# An antibody Fv against a Sphingomonas DUF4878 protein

The target is a DUF4878 domain-containing protein from Sphingomonas sp. SORGH_AS_0879, possibly just one domain of it. The site lies mostly on beta strands, where charged and hydroxyl-bearing side chains mix with small hydrophobic patches.

Target sequence: MNRFVILAIGCVSVGACSKTEKPEDVARAFIVDNAAGRGAEVLERIDPAVRPLAGMMVAAAPKTATSGPPPHGGIKTVEVLDTKTVDPDYAIVETVSHFGDGTEVSRTAKLRRVDGKWYITM

Starting Fv: VH: QVQLQESGPELVKPGASVKISCKASGYFLNVYDISWVKQSNGKSLEWIGIIYHDDGKTNYNQKFKGKATLTVDQASSTAYMQLNSLTSEDSAVYYCVRSNFKTGAFEYWGQGTTLTVSS VL: DIVLTQSPSSIYASLGERVTLTCKASQDVGIGLNWFQQKPGKSPKTLIYRTRILVDGVPSRFSGGGSGQDYSLTISSLEFEDIGIYYCLQNHKFPFTFGGGTRLEIK

Predicted structure:
């Protein structure tokens, strides 16, 4: 029995909708946030087991490098070429960043699933 | 860091067989393909074939069918290439290369194995 | 088999100059054109795959381009470490085939 119409589009079945981010979604968001200098968002996507060290690295990095125009015209899109499932809790995502000036650069993200959520691992 | 460590140099007689190994570290052979390449005289390059990670199937350059056999041992993370009925024409440097057939990636090369076939 | 022709066979250029290497295919290879560098006595290092995708960790002074049968690799500002032989490879159609290489030297 559905008393609320708020979720009428797309998610009307009990337990049918998945709200969990896939490893490719996490990788894409991490790359975009990192390029934008969003350090807090970046840290939240890193595996909790390594986050204290990653936080020290992010805090030590110069923020002033992001004050000018974004390199290569900034990221327009991040394309996922392949998601490799090494085991149920470890994935490798191969991406390509497409920049405003037409530059294309590959990035490989390693991810670990912790308590049902995917995080960037180091 | 990705590393492909090939077996050491081989000096063999004509008619023999040799098995070259390619041990992978820093990535997993259950998710990457391995290609093999022959380099003759320090410049001439030929693709030998590819072995796929998902089913262990192979595609060979027709020139190397019957000459080369590609296998993978997942437990040891090691790819192998066996070369049969060796002649002086098989003297070359042989590379394993990490590949991804789905994306077209042909990226990380082993250090090479020098094979010398002489009487 | 698809033949890849690289020209010229040798290029001499000065530090800081822009260098363009070419690779001509005997038939259309789509996006399946790759570039790698080999320094004397060393194993090859892939720079570009799928015509223009820079491999992770390769300097951004390298870029790839082209389509159909005509492809190029560009070094925007030549450095000493760029000395070596550059090869193209097509992996569009079996068997995969290589170009004959272009040797890059510093004046």
């Amino acid at each position: 029995m559905n008393r609320f119409v708020i979720l009428a589009i797309g998610c009307v079945s009990v337990g049918a909708c998945s709200k969990t981010e896939k490893p490719e979604d996490v990788a894409r968001a991490f790359i975009v946030d990192n390029a934008a200098g969003r350090g807090a968002e970046v840290l939240e996507r890193i595996d909790p087991a390594v986050r204290p060290l990653a936080g020290m690295m992010v805090a030590a990095a110069p923020k002033t490098a992001t004050s000018g125009p974004p390199p290569h015209g900034g990221i327009k899109t991040v394309e996922v070429l392949d998601t490799k499932t090494v085991d149920p809790d470890y994935a490798i995502v191969e991406t390509v960043s497409h920049f405003g000036d037409g530059t294309e650069v590959s990035r490989t993200a390693k991810l670990r699933r912790v308590d049902g959520k995917w995080y960037i691992t180091m | 860091q990705v590393q492909l460590q090939e077996s050491g140099p081989e000096l063999v007689k004509p008619g023999a067989s040799v098995k070259i190994s390619c041990k992978a570290s820093g990535y997993f052979l259950n998710v990457y393909d391995i290609s093999w390449v022959k380099q003759s005289n320090g410049k001439s390059l030929e693709w030998i074939g590819i072995i796929y990670h998902d089913d262990g199937k192979t595609n060979y350059n027709q020139k190397f069918k019957g000459k080369a056999t590609l296998t993978v041992d997942q437990a040891s993370s090691t790819a192998y290439m066996q070369l049969n009925s060796l002649t002086s024409e098989d003297s070359a440097v042989y590379y394993c290369v990490r590949s991804n057939f789905k994306t077209g990636a042909f990226e990380y090369w082993g250090q090479g194995t020098t094979l010398t076939v002489s009487s | 088999d698809i033949v890849l022709t690289q020209s010229p066979s040798s290029i001499y250029a000065s530090l800081g100059e822009r260098v363009t290497l070419t690779c001509k295919a005997s038939q259309d290879v789509g996006i399946g054109l790759n570039w790698f560098q080999q320094k004397p006595g060393k194993s090859p290092k892939t720079l570009i795959y799928r015509t223009r995708i820079l491999v992770d960790g390769v300097p951004s002074r390298f870029s790839g381009g082209g389509s159909g049968q005509d492809y190029s690799l560009t070094i925007s500002s030549l450095e000493f470490e760029d000395i070596g032989i550059y090869y193209c490879l097509q992996n569009h159609k079996f068997p995969f085939t290589f170009g004959g290489g272009t040797r890059l030297e510093i004046k």

Every structure and binding effect described here is a computational prediction, not a measurement. Numbering runs sequentially along each chain, without an antibody scheme. Binder residues are marked VH or VL. Each variant is built on the incumbent, the best design so far, and compared with it.

## VH phenylalanine 28 to methionine, VL arginine 52 to tyrosine

VH Phe28 packs on target Val86 and Tyr90, and VL Arg52 rests against target Glu104. This variant's predicted binding is much weaker than the incumbent's. No reliable pose emerges, so new contacts cannot be read. Losing a positive charge beside a glutamate may hurt, but the two changes cannot be separated.

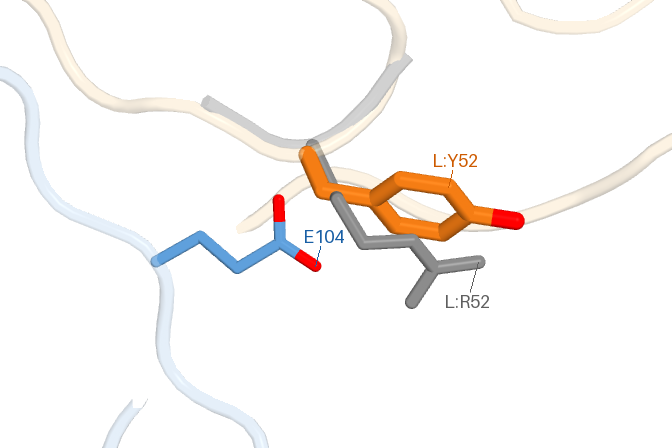
VL arginine 52 to tyrosine, overlaid on the incumbent's pose near target Glu104, with the old side chain gray, the new orange and target residues blue. Throughout, dashed lines are the polar contacts of just the one model drawn; the text follows the consensus of the predictions, so the two can differ.

## VL tyrosine 49 to glutamine, VL leucine 54 to asparagine

VL Tyr49, a framework residue, lies against target Ser106. VL Leu54, in CDR-L2, packs on target Val105 and pairs its backbone with Glu104 and Ser106. Predicted affinity falls sharply, and the placement becomes uncertain. Both replacements are more polar and probably cover the strand less well.

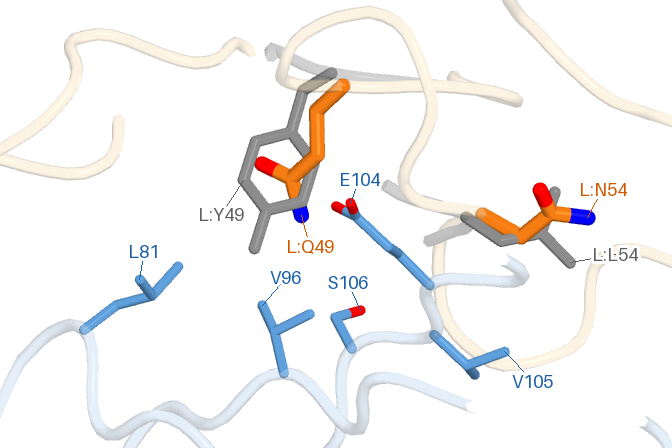
VL tyrosine 49 to glutamine and leucine 54 to asparagine, overlaid near target Glu104, Val105 and Ser106.

## VH asparagine 100 to glutamine, VL isoleucine 53 to arginine

VH Asn100, in CDR-H3, hydrogen-bonds to target Asp82 and Glu94, while VL Ile53 packs on target Val96 and Ser106. After these changes, the binder is expected to bind far more loosely, with no dependable pose. A longer amide may overshoot its partners, and arginine may suit the valine patch poorly.

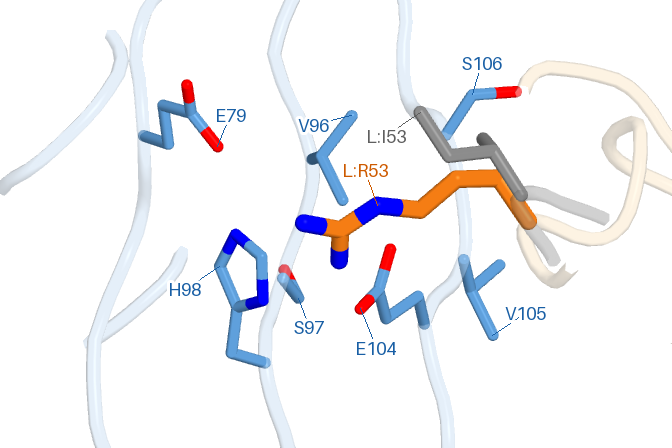
VL isoleucine 53 to arginine, overlaid near target Val96, Glu104 and Ser106.

## VL tyrosine 49 to asparagine, VL isoleucine 53 to threonine

VL Tyr49 and Ile53 both touch target Ser106, and the isoleucine also covers Val96. Modelled binding is far below the incumbent's, and the complex is poorly defined. Threonine keeps isoleucine's branching, but both changes shed nonpolar surface, which may be the cost.

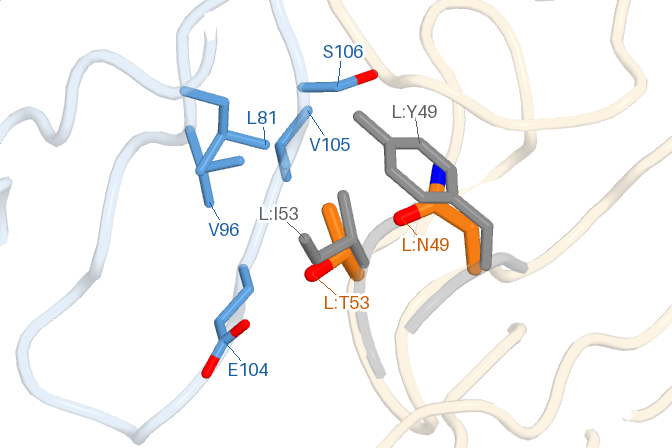
VL tyrosine 49 to asparagine and isoleucine 53 to threonine, overlaid near target Leu81, Val96 and Ser106.

## VH tyrosine 32 to leucine, VH asparagine 100 to tyrosine

VH Tyr32 packs on target Lys84 and hydrogen-bonds to Glu94, a partner it shares with VH Asn100, which also bonds to Asp82. Computed affinity drops steeply, leaving no trustworthy pose. Leucine has no hydroxyl to offer, and a ring at VH 100 may crowd the space that suits a short amide.

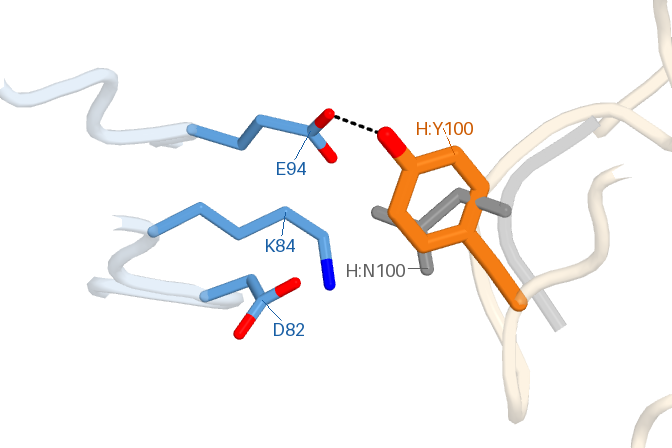
VH asparagine 100 to tyrosine, with target Asp82, Lys84 and Glu94.

## VH phenylalanine 28 to asparagine, VL aspartate 56 to phenylalanine

VH Phe28 covers target Val86 and Tyr90. VL Asp56 forms a salt bridge with target Arg107 and a backbone hydrogen bond to Ser106. With both replaced, the binder is predicted to hold much less tightly and has no clear placement. Phenylalanine cannot make the salt bridge, though the VH change may also contribute.

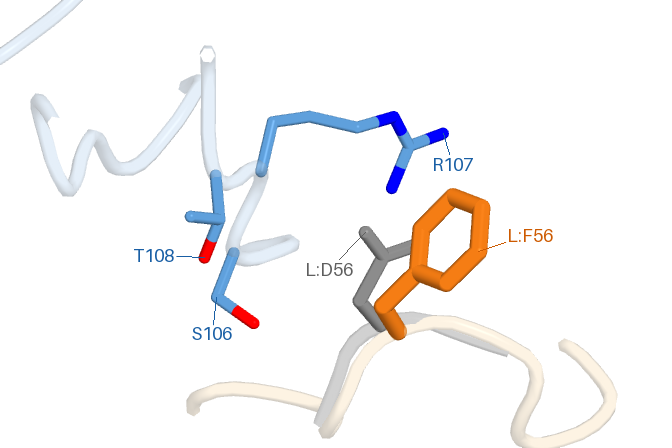
VL aspartate 56 to phenylalanine, overlaid near target Ser106, Arg107 and Thr108.

## VH asparagine 30 to serine, VL arginine 52 to phenylalanine

VH Asn30 hydrogen-bonds to the backbone of target Val86, and VL Arg52 contacts target Glu104. This pair's predicted binding is much weaker than the incumbent's, without a credible pose. Serine may be too short to reach. An aromatic ring at VL 52 again accompanies a loss, consistent with a preference for positive charge.

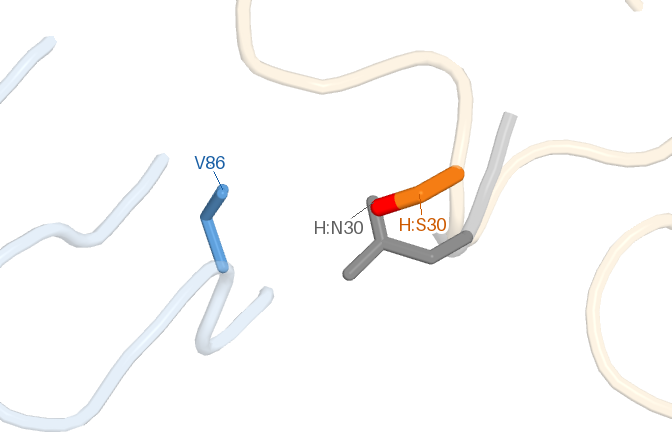
VH asparagine 30 to serine, overlaid near target Val86.

## VH phenylalanine 28 to leucine, VL leucine 54 to proline

VH Phe28 sits on target Val86 and Tyr90, and VL Leu54 pairs with the target strand around Val105. Expected affinity declines severely, and the pose is unresolved. Proline lacks a backbone NH and could disrupt that pairing, although its effect is not isolated.

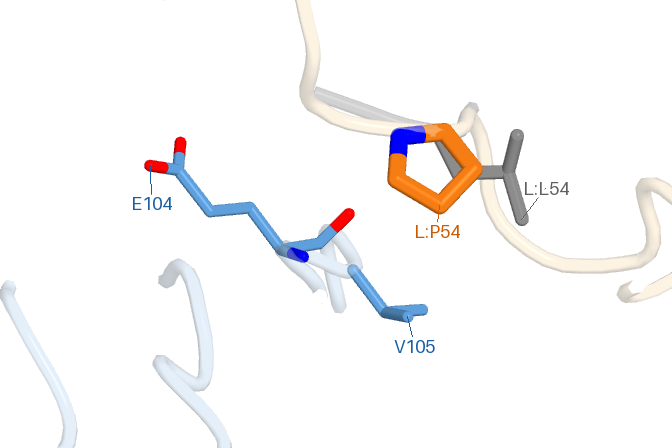
VL leucine 54 to proline, overlaid near target Glu104 and Val105.

## VH phenylalanine 101 to glycine, VL histidine 92 to asparagine

Neither VH Phe101, in CDR-H3, nor VL His92, in CDR-L3, touches the target consistently. After these changes, the binder is predicted to bind more tightly, and the variant becomes the incumbent.

The new residues make no lasting contact either, but target Glu94 changes partners. It loses its hydrogen bond from VH Tyr32 and gains bonds from VL Tyr49 and VH Thr103, which also packs against it. Glycine may let CDR-H3 settle differently, but neither change can be credited alone.

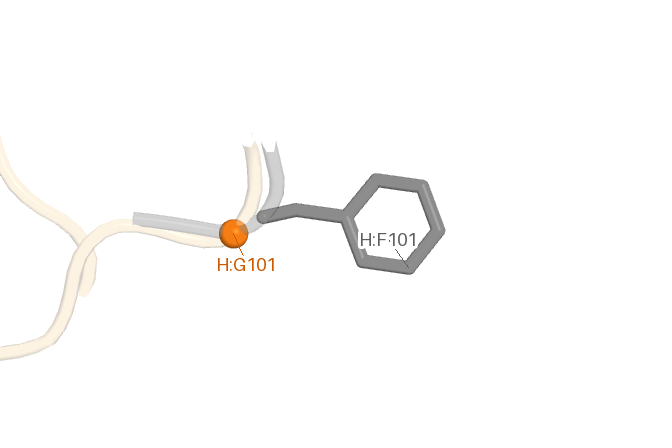
VH phenylalanine 101 to glycine, with no target residue near enough to draw.

## VH asparagine 100 to histidine, VH lysine 102 to tyrosine

VH Asn100 bonds to target Asp82 and Glu94, and VH Lys102 forms a salt bridge with Asp82. Modelled binding is far weaker than the new incumbent's, with no convincing pose. Tyrosine removes the charge pairing. Histidine, like glutamine and tyrosine at VH 100, may simply be too large.

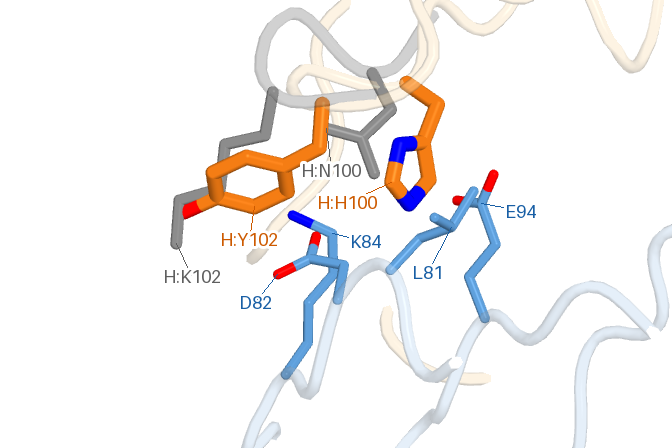
VH asparagine 100 to histidine and lysine 102 to tyrosine, overlaid near target Asp82, Lys84 and Glu94.

## VH phenylalanine 28 to threonine, VH alanine 105 to lysine

In this incumbent, VH Phe28 has no persistent target contact, and VH Ala105 only grazes target Glu94. Predicted affinity rises, and both changes are carried forward.

VH Lys105 packs on target Glu94 and hydrogen-bonds to Ser106 and Thr108, while VH Thr28 just brushes target Val86. VH Asn100 gains a bond to target Lys84, and VL Tyr49 now packs on target Leu81 and bonds to Ser106. VL Leu54 and Asp56 each give up a backbone hydrogen bond to Ser106, though main-chain pairing remains.

Lysine's reach and positive charge near a glutamate plausibly explain the gain, but it is not tested alone. A ring at VH 28 appears dispensable in this background.

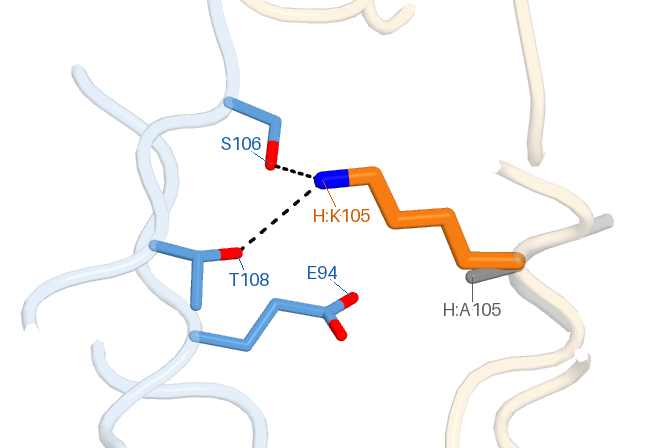
VH alanine 105 to lysine, with target Glu94, Ser106 and Thr108.

## VH glycine 56 to leucine, VH glutamate 107 to aspartate

VH Gly56, in CDR-H2, has no regular target contact, and VH Glu107 lightly touches target Thr108. After these changes, the binder is expected to bind about as before, so the incumbent stays. Neither new residue engages the target, suggesting that the light touch matters little.

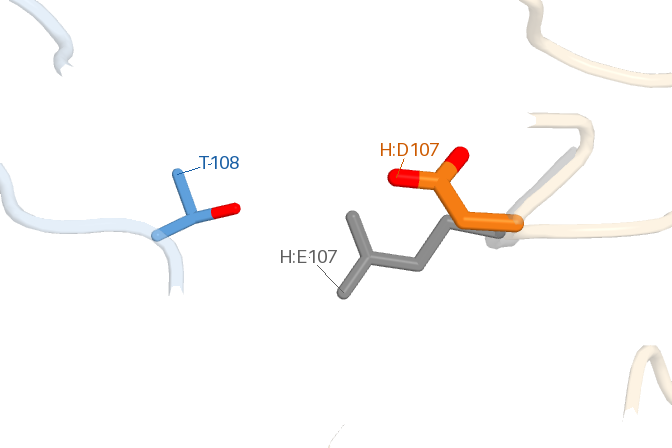
VH glutamate 107 to aspartate, near target Thr108.

## VH serine 99 to aspartate, VL phenylalanine 94 to leucine

VH Ser99 and VL Phe94 both lack sustained target contacts. This variant's computed binding is roughly level with the incumbent's, and it is not kept. The replacements also stay off the target, which probably explains why even an added charge is tolerated.

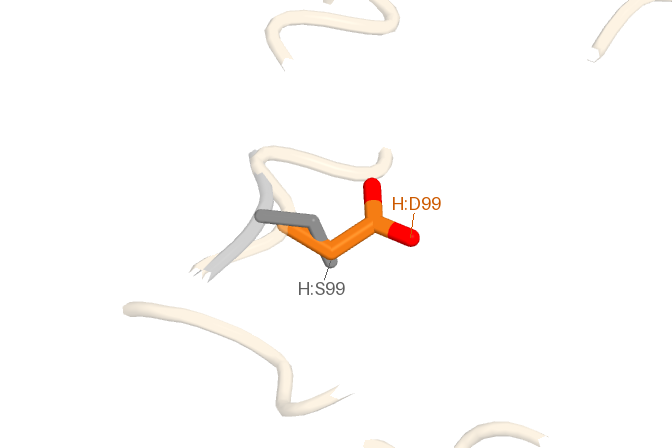
VH serine 99 to aspartate, with no target residue close enough to show.

## VH glutamate 107 to aspartate, VL glycine 30 to aspartate

VH Glu107 skims target Thr108, while VL Gly30, in CDR-L1, makes no stable contact. Predicted affinity is essentially flat, and the incumbent remains. Neither aspartate holds onto the target, again suggesting that VH 107 is peripheral.

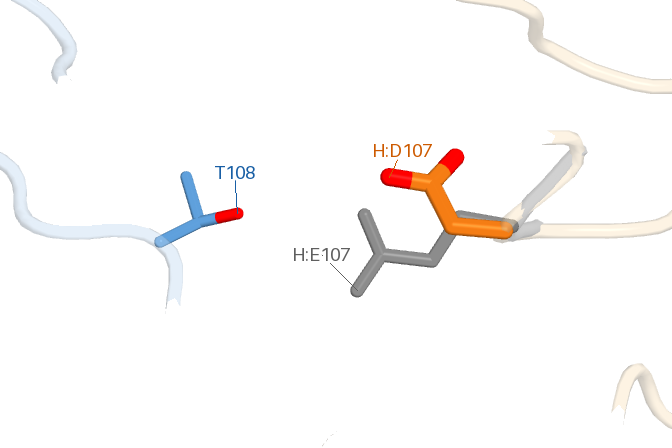
VH glutamate 107 to aspartate in this variant, beside target Thr108.

## VH lysine 102 to threonine, VH lysine 105 to histidine

VH Lys102 packs and forms a salt bridge with target Asp82, and VH Lys105 reaches target Glu94, Ser106 and Thr108. Without them, the binder is predicted to bind far more loosely, and no pose is secure. Shorter, largely uncharged side chains probably serve this acidic patch poorly, though each one's share is unknown.

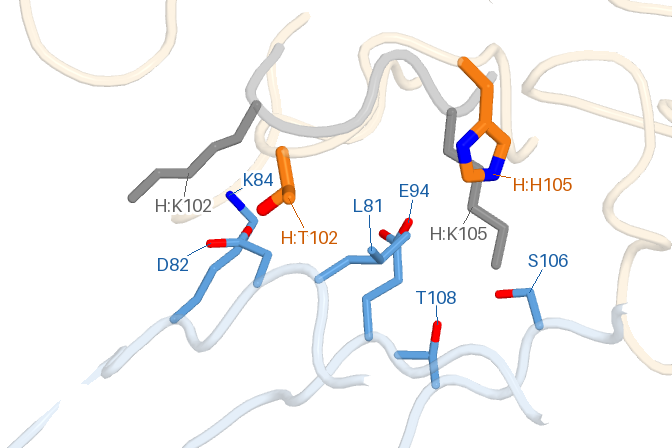
VH lysine 102 to threonine and lysine 105 to histidine, overlaid near target Asp82, Glu94, Ser106 and Thr108.

## The final design and what the target wants

The best design carries VH Thr28, Gly101 and Lys105 with VL Asn92. Its predicted binding is far better than the starting design's, although the modelled interface is only moderately certain.

Final Fv: VH: QVQLQESGPELVKPGASVKISCKASGYTLNVYDISWVKQSNGKSLEWIGIIYHDDGKTNYNQKFKGKATLTVDQASSTAYMQLNSLTSEDSAVYYCVRSNGKTGKFEYWGQGTTLTVSS VL: DIVLTQSPSSIYASLGERVTLTCKASQDVGIGLNWFQQKPGKSPKTLIYRTRILVDGVPSRFSGGGSGQDYSLTISSLEFEDIGIYYCLQNNKFPFTFGGGTRLEIK

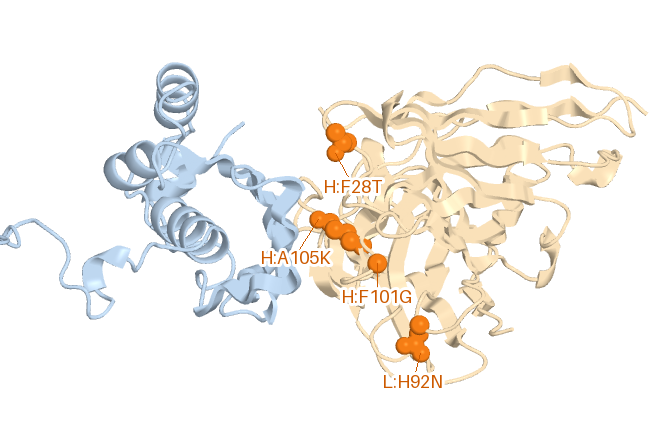
The final complex, with the target pale blue, the binder pale orange and the changed side chains as orange spheres.

The predictions favor a CDR-H3 that complements target Asp82 and Glu94: a short amide at VH 100, a hydroxyl at VH 103, and long, positive side chains at VH 102 and 105. Glycine at VH 101 may help arrange them. Nearby, VH Val31 and Tyr32 pack on target Lys84.

They also favor an aromatic hydroxyl at VL 49, reaching target Leu81, Glu94 and Ser106, and aliphatic side chains at VL 53 and 54 over target Val96 and Val105. CDR-L2 keeps its backbone paired with target Glu104 and Ser106, flanked by VL Arg52 at Glu104 and VL Asp56 at Arg107.

Changes to avoid, judged only from pairs, are extra bulk at VH 100, loss of the CDR-H3 lysines, polar replacements at VL 49, 53 and 54, proline at VL 54, and aromatic rings at VL 52 or 56. The changes tried at VH 56, 99 and 107 and at VL 30 and 94 make little predicted difference.